Nanobody design against a RovC-like DNA binding domain

The target was the T6SS transcription factor RovC-like DNA binding domain-containing protein from Alphaproteobacteria.

Target sequence: MGHSTPQFLDEPPQGQKLTSYDREHMTLYLRLLDADRDGADWREAVQILFGLNPDLDPEKCRQIHHTHLARAKWMTEHGYRELLRKDKSH

Starting nanobody, numbered sequentially along the chain: DVQLVESGGGLVQPGGSLRLSCAASGFTINDAVMGWFRQAPGKEREFIGAILVRINHIYYEVSEKGRFTISRDNSKNTLYLQMNSLRPEDTAVYYCAAYIFLPNYPNDAYWGQGTLVTVSS

Here is the predicted structure of the unmutated complex.
């Protein structure tokens, strides 16, 4: 039953700044990065990390995995600078 | 109250080494992305690198040439920047910054006051 957790969008909101969605899912992003480094299969990753059944809708589950992993990689390659921007320090 | 206090700056000769510290209070660094910036006189503030502390994931700016190393000590709630093979061009005020993931903290980074590093003969 999905009424209690509309927790994951099909794709994270995109952009050059950290979103509220990114803040709420930072632990998920970190675990996706760990799984990717360890060579985990995307099916296992969506089952363990998202709580989804990849047999039920494999195309959607694959899309959810792919888009969230891509956003997590953005955080490690570009997002840190944007997170630490000096808006209030000027 | 969140506070970041940099220390360890000073005068050093070219080729020397220096380790900067950033002591954090008001949050645990394990709940943050922390980073180092610097600003040389008359120049824009420059990003050096950052660490996602919980998983020890470190990103260095591409222009960084392997002379600087970010590390931390969770038991002291402190971030470090080890700087080796220092050059006069490294003369700058060095700043520590933190973005805290917890919901009760602002969606903005905190900054320290900075510590001056001067590299000259």

All structures and binding effects described here came from calculation, not from measurement.

1. We begin with p.Phe101Asn and p.Pro103Leu, both in the binder's CDR3 loop. Phe101 had rested against target Met26, while Pro103 had no lasting contact. Predicted affinity decreased, and the starting design remained the current lead. The candidate could not be placed reliably on the target. Trading a greasy ring for a small amide may have cost packing, though losing proline could also have loosened the loop.

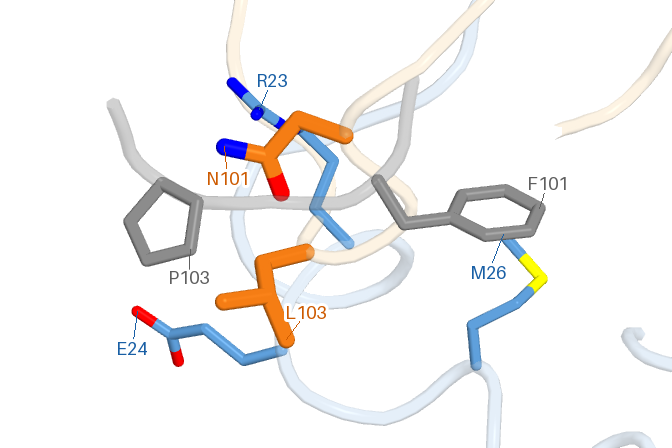
Changes p.Phe101Asn and p.Pro103Leu overlaid on the earlier pose, with old side chains gray, new ones orange, and target Arg23, Glu24 and Met26 blue. Dashes in these pictures mark polar contacts in a single prediction; the text goes by what most predictions agree on, which may be fewer bonds.

2. The next candidate combined p.Tyr59Phe in CDR2 with p.Tyr99Arg in CDR3. Tyr59 had touched target Tyr80 and hydrogen-bonded to Arg81; Tyr99 had lain against target Arg23 and Leu83, hydrogen-bonding to the former. The pair ranked worse, with no dependable binding geometry. Possibly the new positive charge was unwelcome between the target's arginine and leucine.

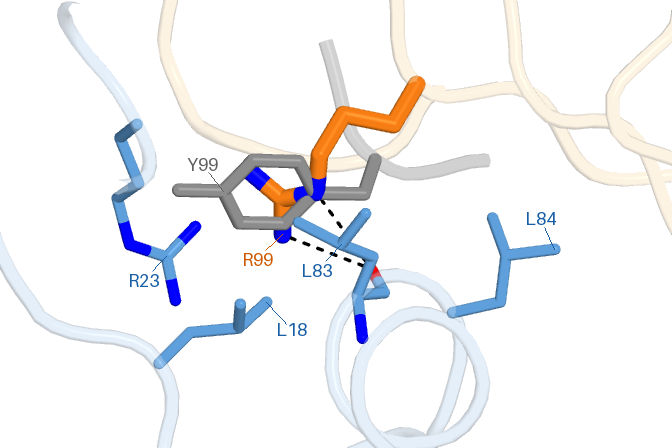
Change p.Tyr99Arg near target Leu18, Arg23, Leu83 and Leu84.

3. Here p.Tyr99Arg came with p.Phe101Val, replacing the rings that met target Arg23, Leu83 and Met26. Computed binding went down. No clear arrangement emerged, but neither a flexible cation nor a short branched side chain seemed likely to reproduce those broad aromatic surfaces.

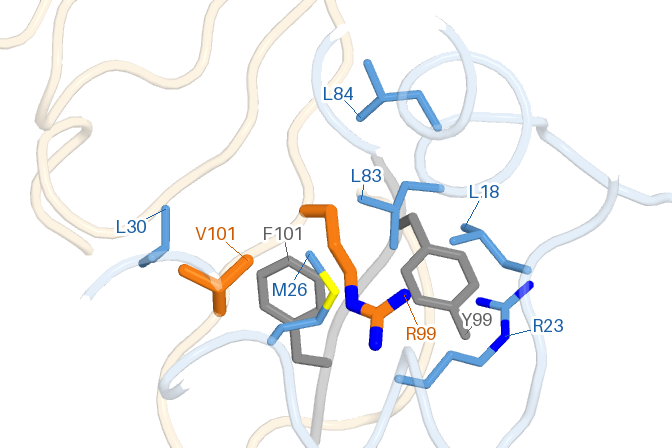
Changes p.Tyr99Arg and p.Phe101Val beside target Arg23, Met26 and Leu83.

4. In CDR1, p.Val33Lys altered a residue nestled against target Tyr80 and Leu84, while p.Phe101Met altered the CDR3 partner of target Met26. The calculation disfavored this candidate and left its position uncertain. Burying lysine's charge among hydrophobic groups was one plausible cost, and losing the ring another.

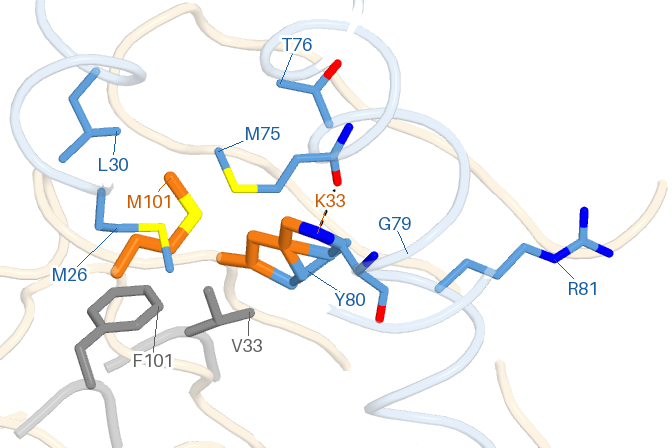
Changes p.Val33Lys and p.Phe101Met with target Met26, Leu30 and Tyr80.

5. Then came p.Met34Val and p.Tyr99Ile. Met34, in CDR1, had only grazed target Leu84, whereas Tyr99 had engaged target Arg23 and Leu83. The pair was predicted to be harmless, but brought no gain and was not kept. Val34 made no persistent contact, and Ile99 held only target Leu83. Binder Ala109 left target Leu84 for a backbone hydrogen bond to Asp87, and contacts with target Lys86 and Lys88 disappeared. Gains and losses may have cancelled.

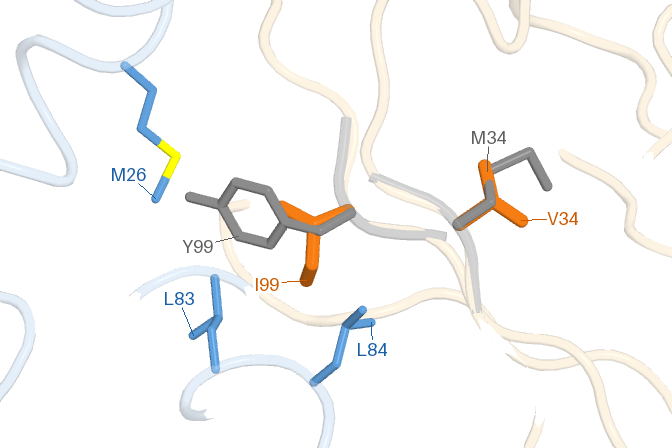
Changes p.Tyr99Ile and p.Met34Val near target Met26, Leu83 and Leu84, with the old binder overlaid on the new pose.

6. This candidate joined p.Phe101Met to p.Ala109Trp, at CDR3 positions that had touched target Met26 and Leu84, respectively. Together they were predicted to be harmful, and no trustworthy complex was obtained. Tryptophan might have crowded a space suited to alanine, although the missing phenylalanine could equally have mattered.

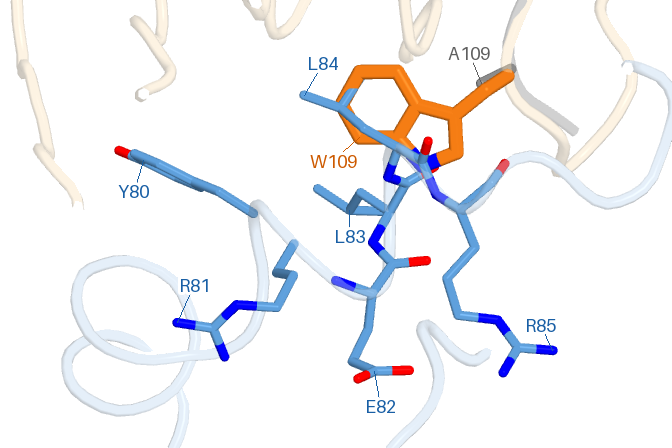
Change p.Ala109Trp overlaid on the earlier pose, beside target Tyr80 through Arg85.

7. The change p.Tyr99Arg was paired with p.Ile100Val. Tyr99 had contacted target Arg23 and Leu83, but Ile100 had no regular partner. Predicted affinity fell, and the binding mode was unresolved. Because the second change was conservative and made at a noncontacting position, arginine was the likelier cause, though it was not tested alone.

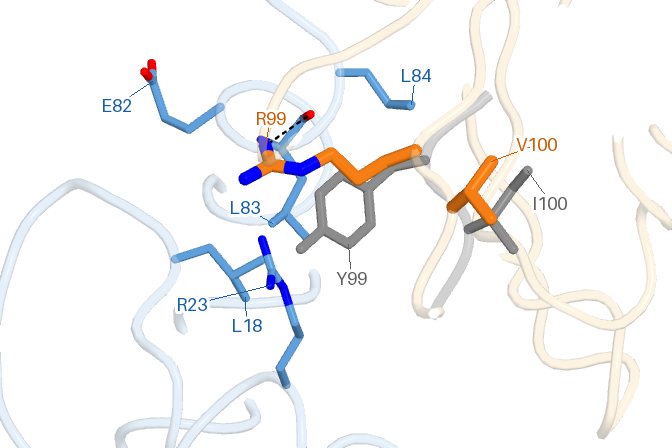
Changes p.Tyr99Arg and p.Ile100Val near target Arg23, Glu82 and Leu83.

8. Next were p.Tyr99Leu and p.Tyr105Ala. Both CDR3 tyrosines had hydrogen-bonded to target Arg23, Tyr105 through its backbone, and Tyr99 had also touched target Leu83. The candidate ranked worse and lacked a credible placement. Since isoleucine had been tolerated at 99, the cause might have been leucine's different shape, or a loop that relied on Tyr105 for support.

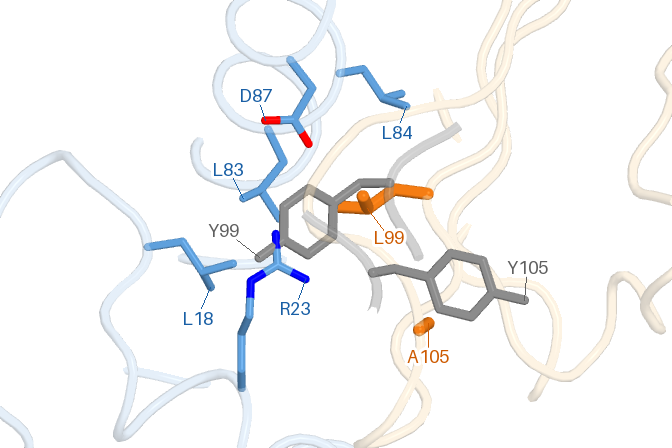
Changes p.Tyr99Leu and p.Tyr105Ala with target Arg23, Leu83 and Asp87.

9. The changes p.Val33His and p.Leu52Ala both affected neighbors of target Tyr80. Val33 had also reached target Leu84, and Leu52, in CDR2, target Leu30. Computed binding dropped. The new contacts could not be established, but a more polar group at 33 and a shorter one at 52 probably weakened the hydrophobic patch.

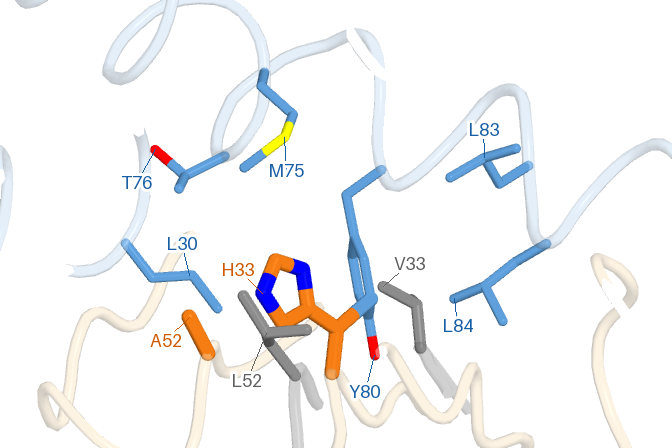
Changes p.Val33His and p.Leu52Ala beside target Leu30, Tyr80 and Leu84.

10. This candidate carried p.Val33Ile, p.Tyr99Arg and p.Asn107Thr. Val33 had met target Tyr80 and Leu84, Tyr99 target Arg23 and Leu83, and Asn107, in CDR3, target Arg23. The calculation disfavored the trio and settled on no convincing orientation. Arginine at 99 was again a suspect, but its share could not be separated.

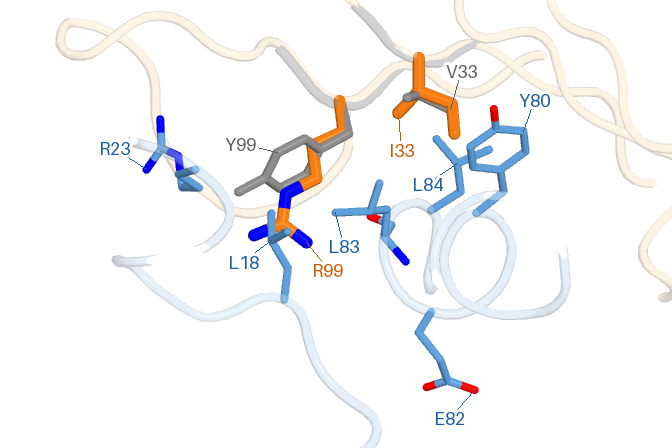
Changes p.Tyr99Arg and p.Val33Ile overlaid on the earlier pose, near target Arg23, Tyr80 and Leu83.

11. In CDR2, p.Leu52Tyr accompanied p.Tyr59Ser. Both old residues had leaned on target Tyr80, with Leu52 also touching target Leu30 and Tyr59 hydrogen-bonding to target Arg81. Predicted affinity was essentially unchanged, so the starting design stayed the current lead. Tyr52 lay against target Leu30 and Leu33 and hydrogen-bonded to Asp34. Ser59 retained only target Tyr80, and binder Asp108 lost target Lys88. The new hydrogen bond perhaps offset the lost one.

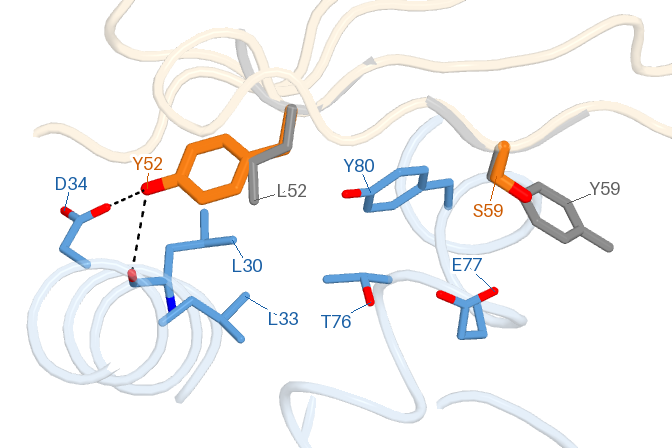
Changes p.Leu52Tyr and p.Tyr59Ser near target Leu30, Asp34 and Tyr80, with the old binder overlaid on the new pose.

12. The next pair was p.His57Asn and p.Asn107Thr. His57, in CDR2, had touched target Thr76 and hydrogen-bonded to Tyr80, while Asn107 had rested on target Arg23. This candidate ranked better and became the current lead. Asn57 hydrogen-bonded to the backbone of target Thr76 and sat against Tyr80. Thr107 merely brushed target Arg23, and binder Leu52 and Asp108 parted from target Leu30 and Lys88, respectively. The smaller amide may have fitted better, though neither change was isolated.

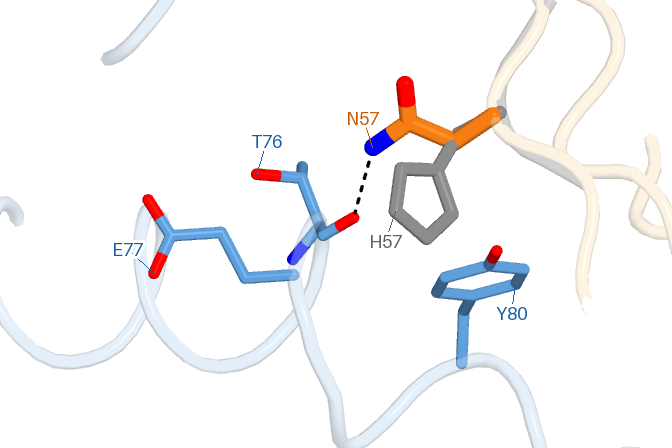
Change p.His57Asn beside target Thr76, Glu77 and Tyr80, with the old binder overlaid on the new pose.

13. Onto that design went p.Leu52Asn, p.Arg54Ser and p.Tyr99Phe. In the current lead, Leu52 touched target Met26, Thr76 and Tyr80; Arg54, also in CDR2, lay along target Leu30 and formed a salt bridge with Asp34; and Tyr99 met target Leu83. Computed binding went down sharply, with no reliable picture of the complex. Giving up hydrophobic packing and a charge pair together seemed a likelier explanation than removing tyrosine's hydroxyl.

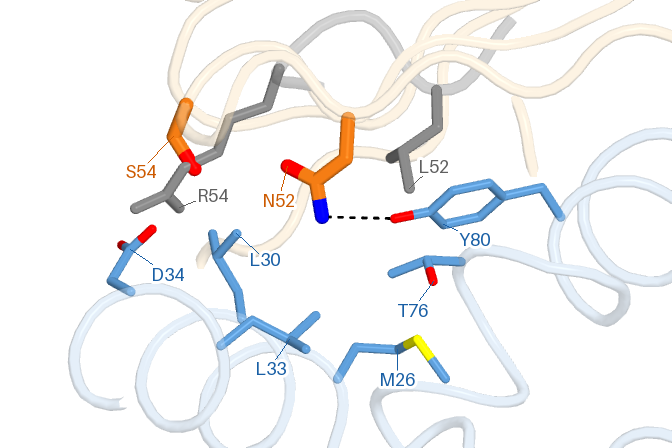
Changes p.Leu52Asn and p.Arg54Ser with target Met26, Leu30, Asp34 and Tyr80.

14. Another candidate combined p.Ile55Leu in CDR2 with p.Ala109Pro in CDR3, where the old residues had touched target Thr76 and Leu84, respectively. The pair was predicted to be helpful and was carried into the current lead. Both new residues kept the same partners, so the contacts did not explain the gain. Leucine may have fitted more comfortably, or proline may have stiffened its loop.

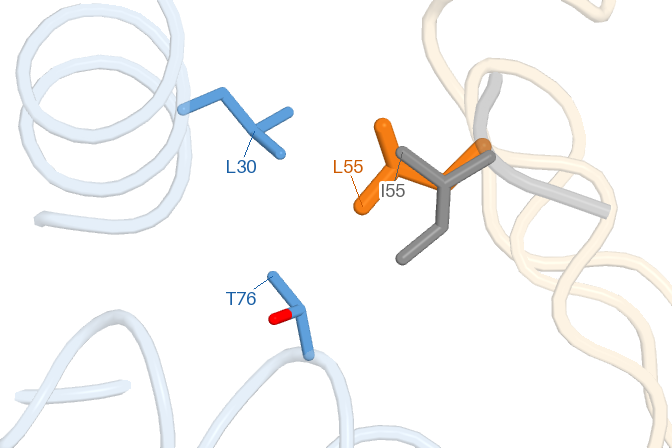
Change p.Ile55Leu near target Leu30 and Thr76.

15. Then p.Val33Ile and p.Phe101Leu were tried with the reversion p.Leu55Ile. Val33 had contacted target Tyr80, Leu83 and Leu84, Phe101 target Met26 and Leu30, and Leu55 target Thr76. Predicted affinity decreased greatly. Leu101 kept its partners, but Ile33 held only target Tyr80, and Ile55 moved to target Leu33. Binder Phe47 and Glu61 lost target Arg85, and binder Leu52 lost target Met26. Modest differences in shape had apparently shifted the wider interface.

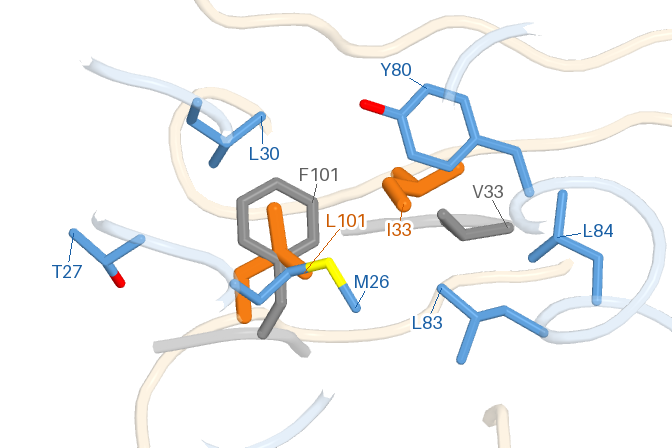
Changes p.Val33Ile and p.Phe101Leu among target Met26, Leu30, Tyr80 and Leu84.

16. The changes p.Asn57Pro and p.Tyr59Phe followed. Asn57 had hydrogen-bonded to the backbone of target Thr76 and, through its own backbone, to target Tyr80; Tyr59 had lain against target Arg81. The calculation strongly disfavored this candidate. Pro57 touched target Tyr80 without either bond. Phe59 kept target Arg81 and gained a backbone hydrogen bond to Tyr80, while binder Leu52 lost target Met26. Proline, which restricts the backbone and lacks an amide hydrogen, may have distorted CDR2.

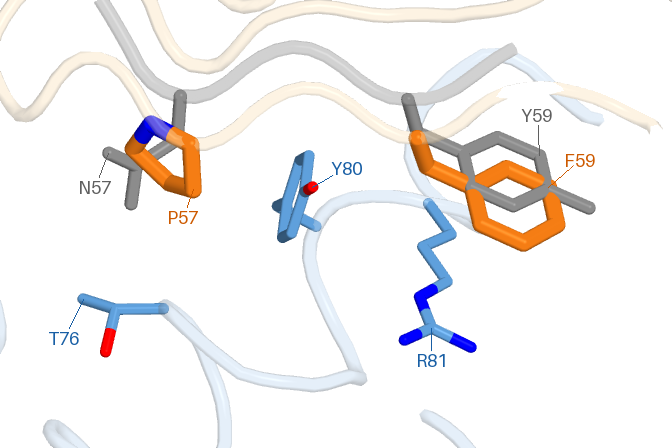
Changes p.Tyr59Phe and p.Asn57Pro beside target Thr76, Tyr80 and Arg81.

17. Also in CDR2, p.Leu52Ile was coupled with p.Ile58Trp. Leu52 had reached target Met26, Thr76 and Tyr80, and the backbone of Ile58 had hydrogen-bonded to that same tyrosine. The candidate ranked far worse. Ile52 retained only target Tyr80, Trp58 found no stable partner, and binder Val33 and Phe47 lost target Leu83 and Arg85, respectively. Branching nearer the backbone at 52, or extra bulk at 58, plausibly disturbed how the loop sat.

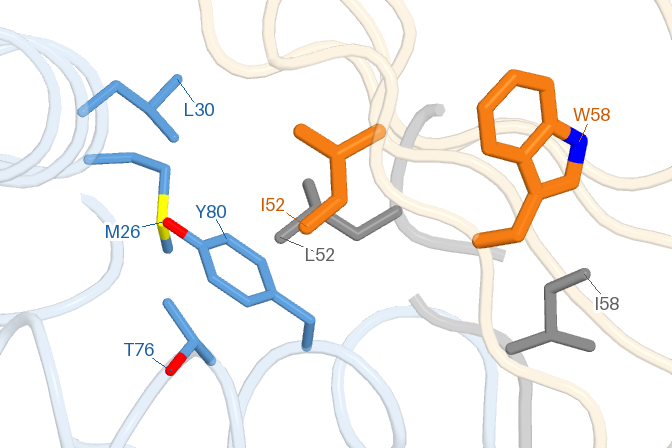
Changes p.Leu52Ile and p.Ile58Trp with target Met26, Leu30, Thr76 and Tyr80.

18. This candidate brought together p.Asn57Leu, p.Tyr99Phe and p.Ile100Val. Asn57 had hydrogen-bonded to target Thr76 and Tyr80, Tyr99 had rested on target Arg23 and Leu83, and Ile100 had no consistent contact. Computed binding went up, making this the current lead. Leu57 lay against the same partners without hydrogen bonds, Phe99 preserved the tyrosine's packing, and Val100 remained unengaged, while binder Val33 lost target Tyr80. Hydrophobic contact may have repaid the lost bonds, but no single change could be credited.

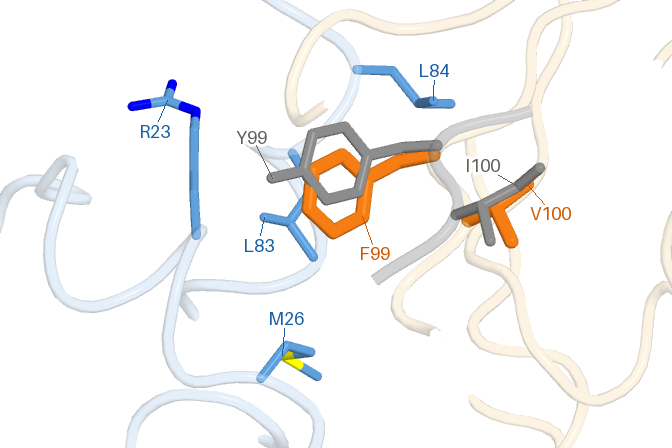
Changes p.Tyr99Phe and p.Ile100Val near target Arg23, Met26, Leu83 and Leu84.

That candidate was the best overall, ranking far better than the start, with a confidently predicted interface. Relative to the starting nanobody, it carried p.Ile55Leu, p.His57Leu, p.Tyr99Phe, p.Ile100Val, p.Asn107Thr and p.Ala109Pro.

Final sequence: DVQLVESGGGLVQPGGSLRLSCAASGFTINDAVMGWFRQAPGKEREFIGAILVRLNLIYYEVSEKGRFTISRDNSKNTLYLQMNSLRPEDTAVYYCAAFVFLPNYPTDPYWGQGTLVTVSS

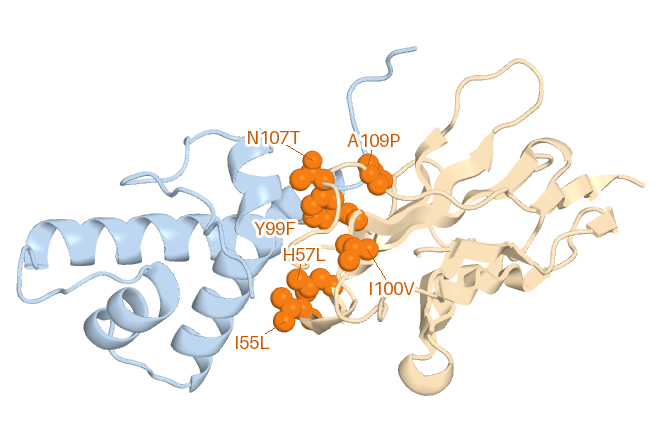
The whole final complex, with the target pale blue, the binder pale orange, and side chains that differ from the start as orange spheres.

So what did this target want? The predictions favored closely fitted hydrophobic side chains over its helices. Binder Leu52 and Leu57 shared target Tyr80, binder Leu55 and Phe101 covered target Leu30, and binder Leu52 and Phe101 met target Met26. Compact Val33 and Pro109, with framework Phe37, gathered around target Leu84, while an uncharged ring at 99 spanned target Arg23 and Leu83. Binder Tyr59 and Phe47 offered aromatic surfaces to target Arg81 and Arg85. Complementary charges completed the modelled interface, with binder Arg54, Glu61 and Asp108 pairing with target Asp34, Arg85 and Lys86, respectively.

The predictions disfavored candidates with positive charge at binder positions 33 or 99, small or amide side chains at 52, proline at 57, tryptophan at 58 or 109, or any tested replacement of Phe101. Even isoleucine at 33 or 52 appeared only in candidates that ranked worse, suggesting that shape mattered as well as greasiness. Because changes always came in groups, each of these preferences remained an inference.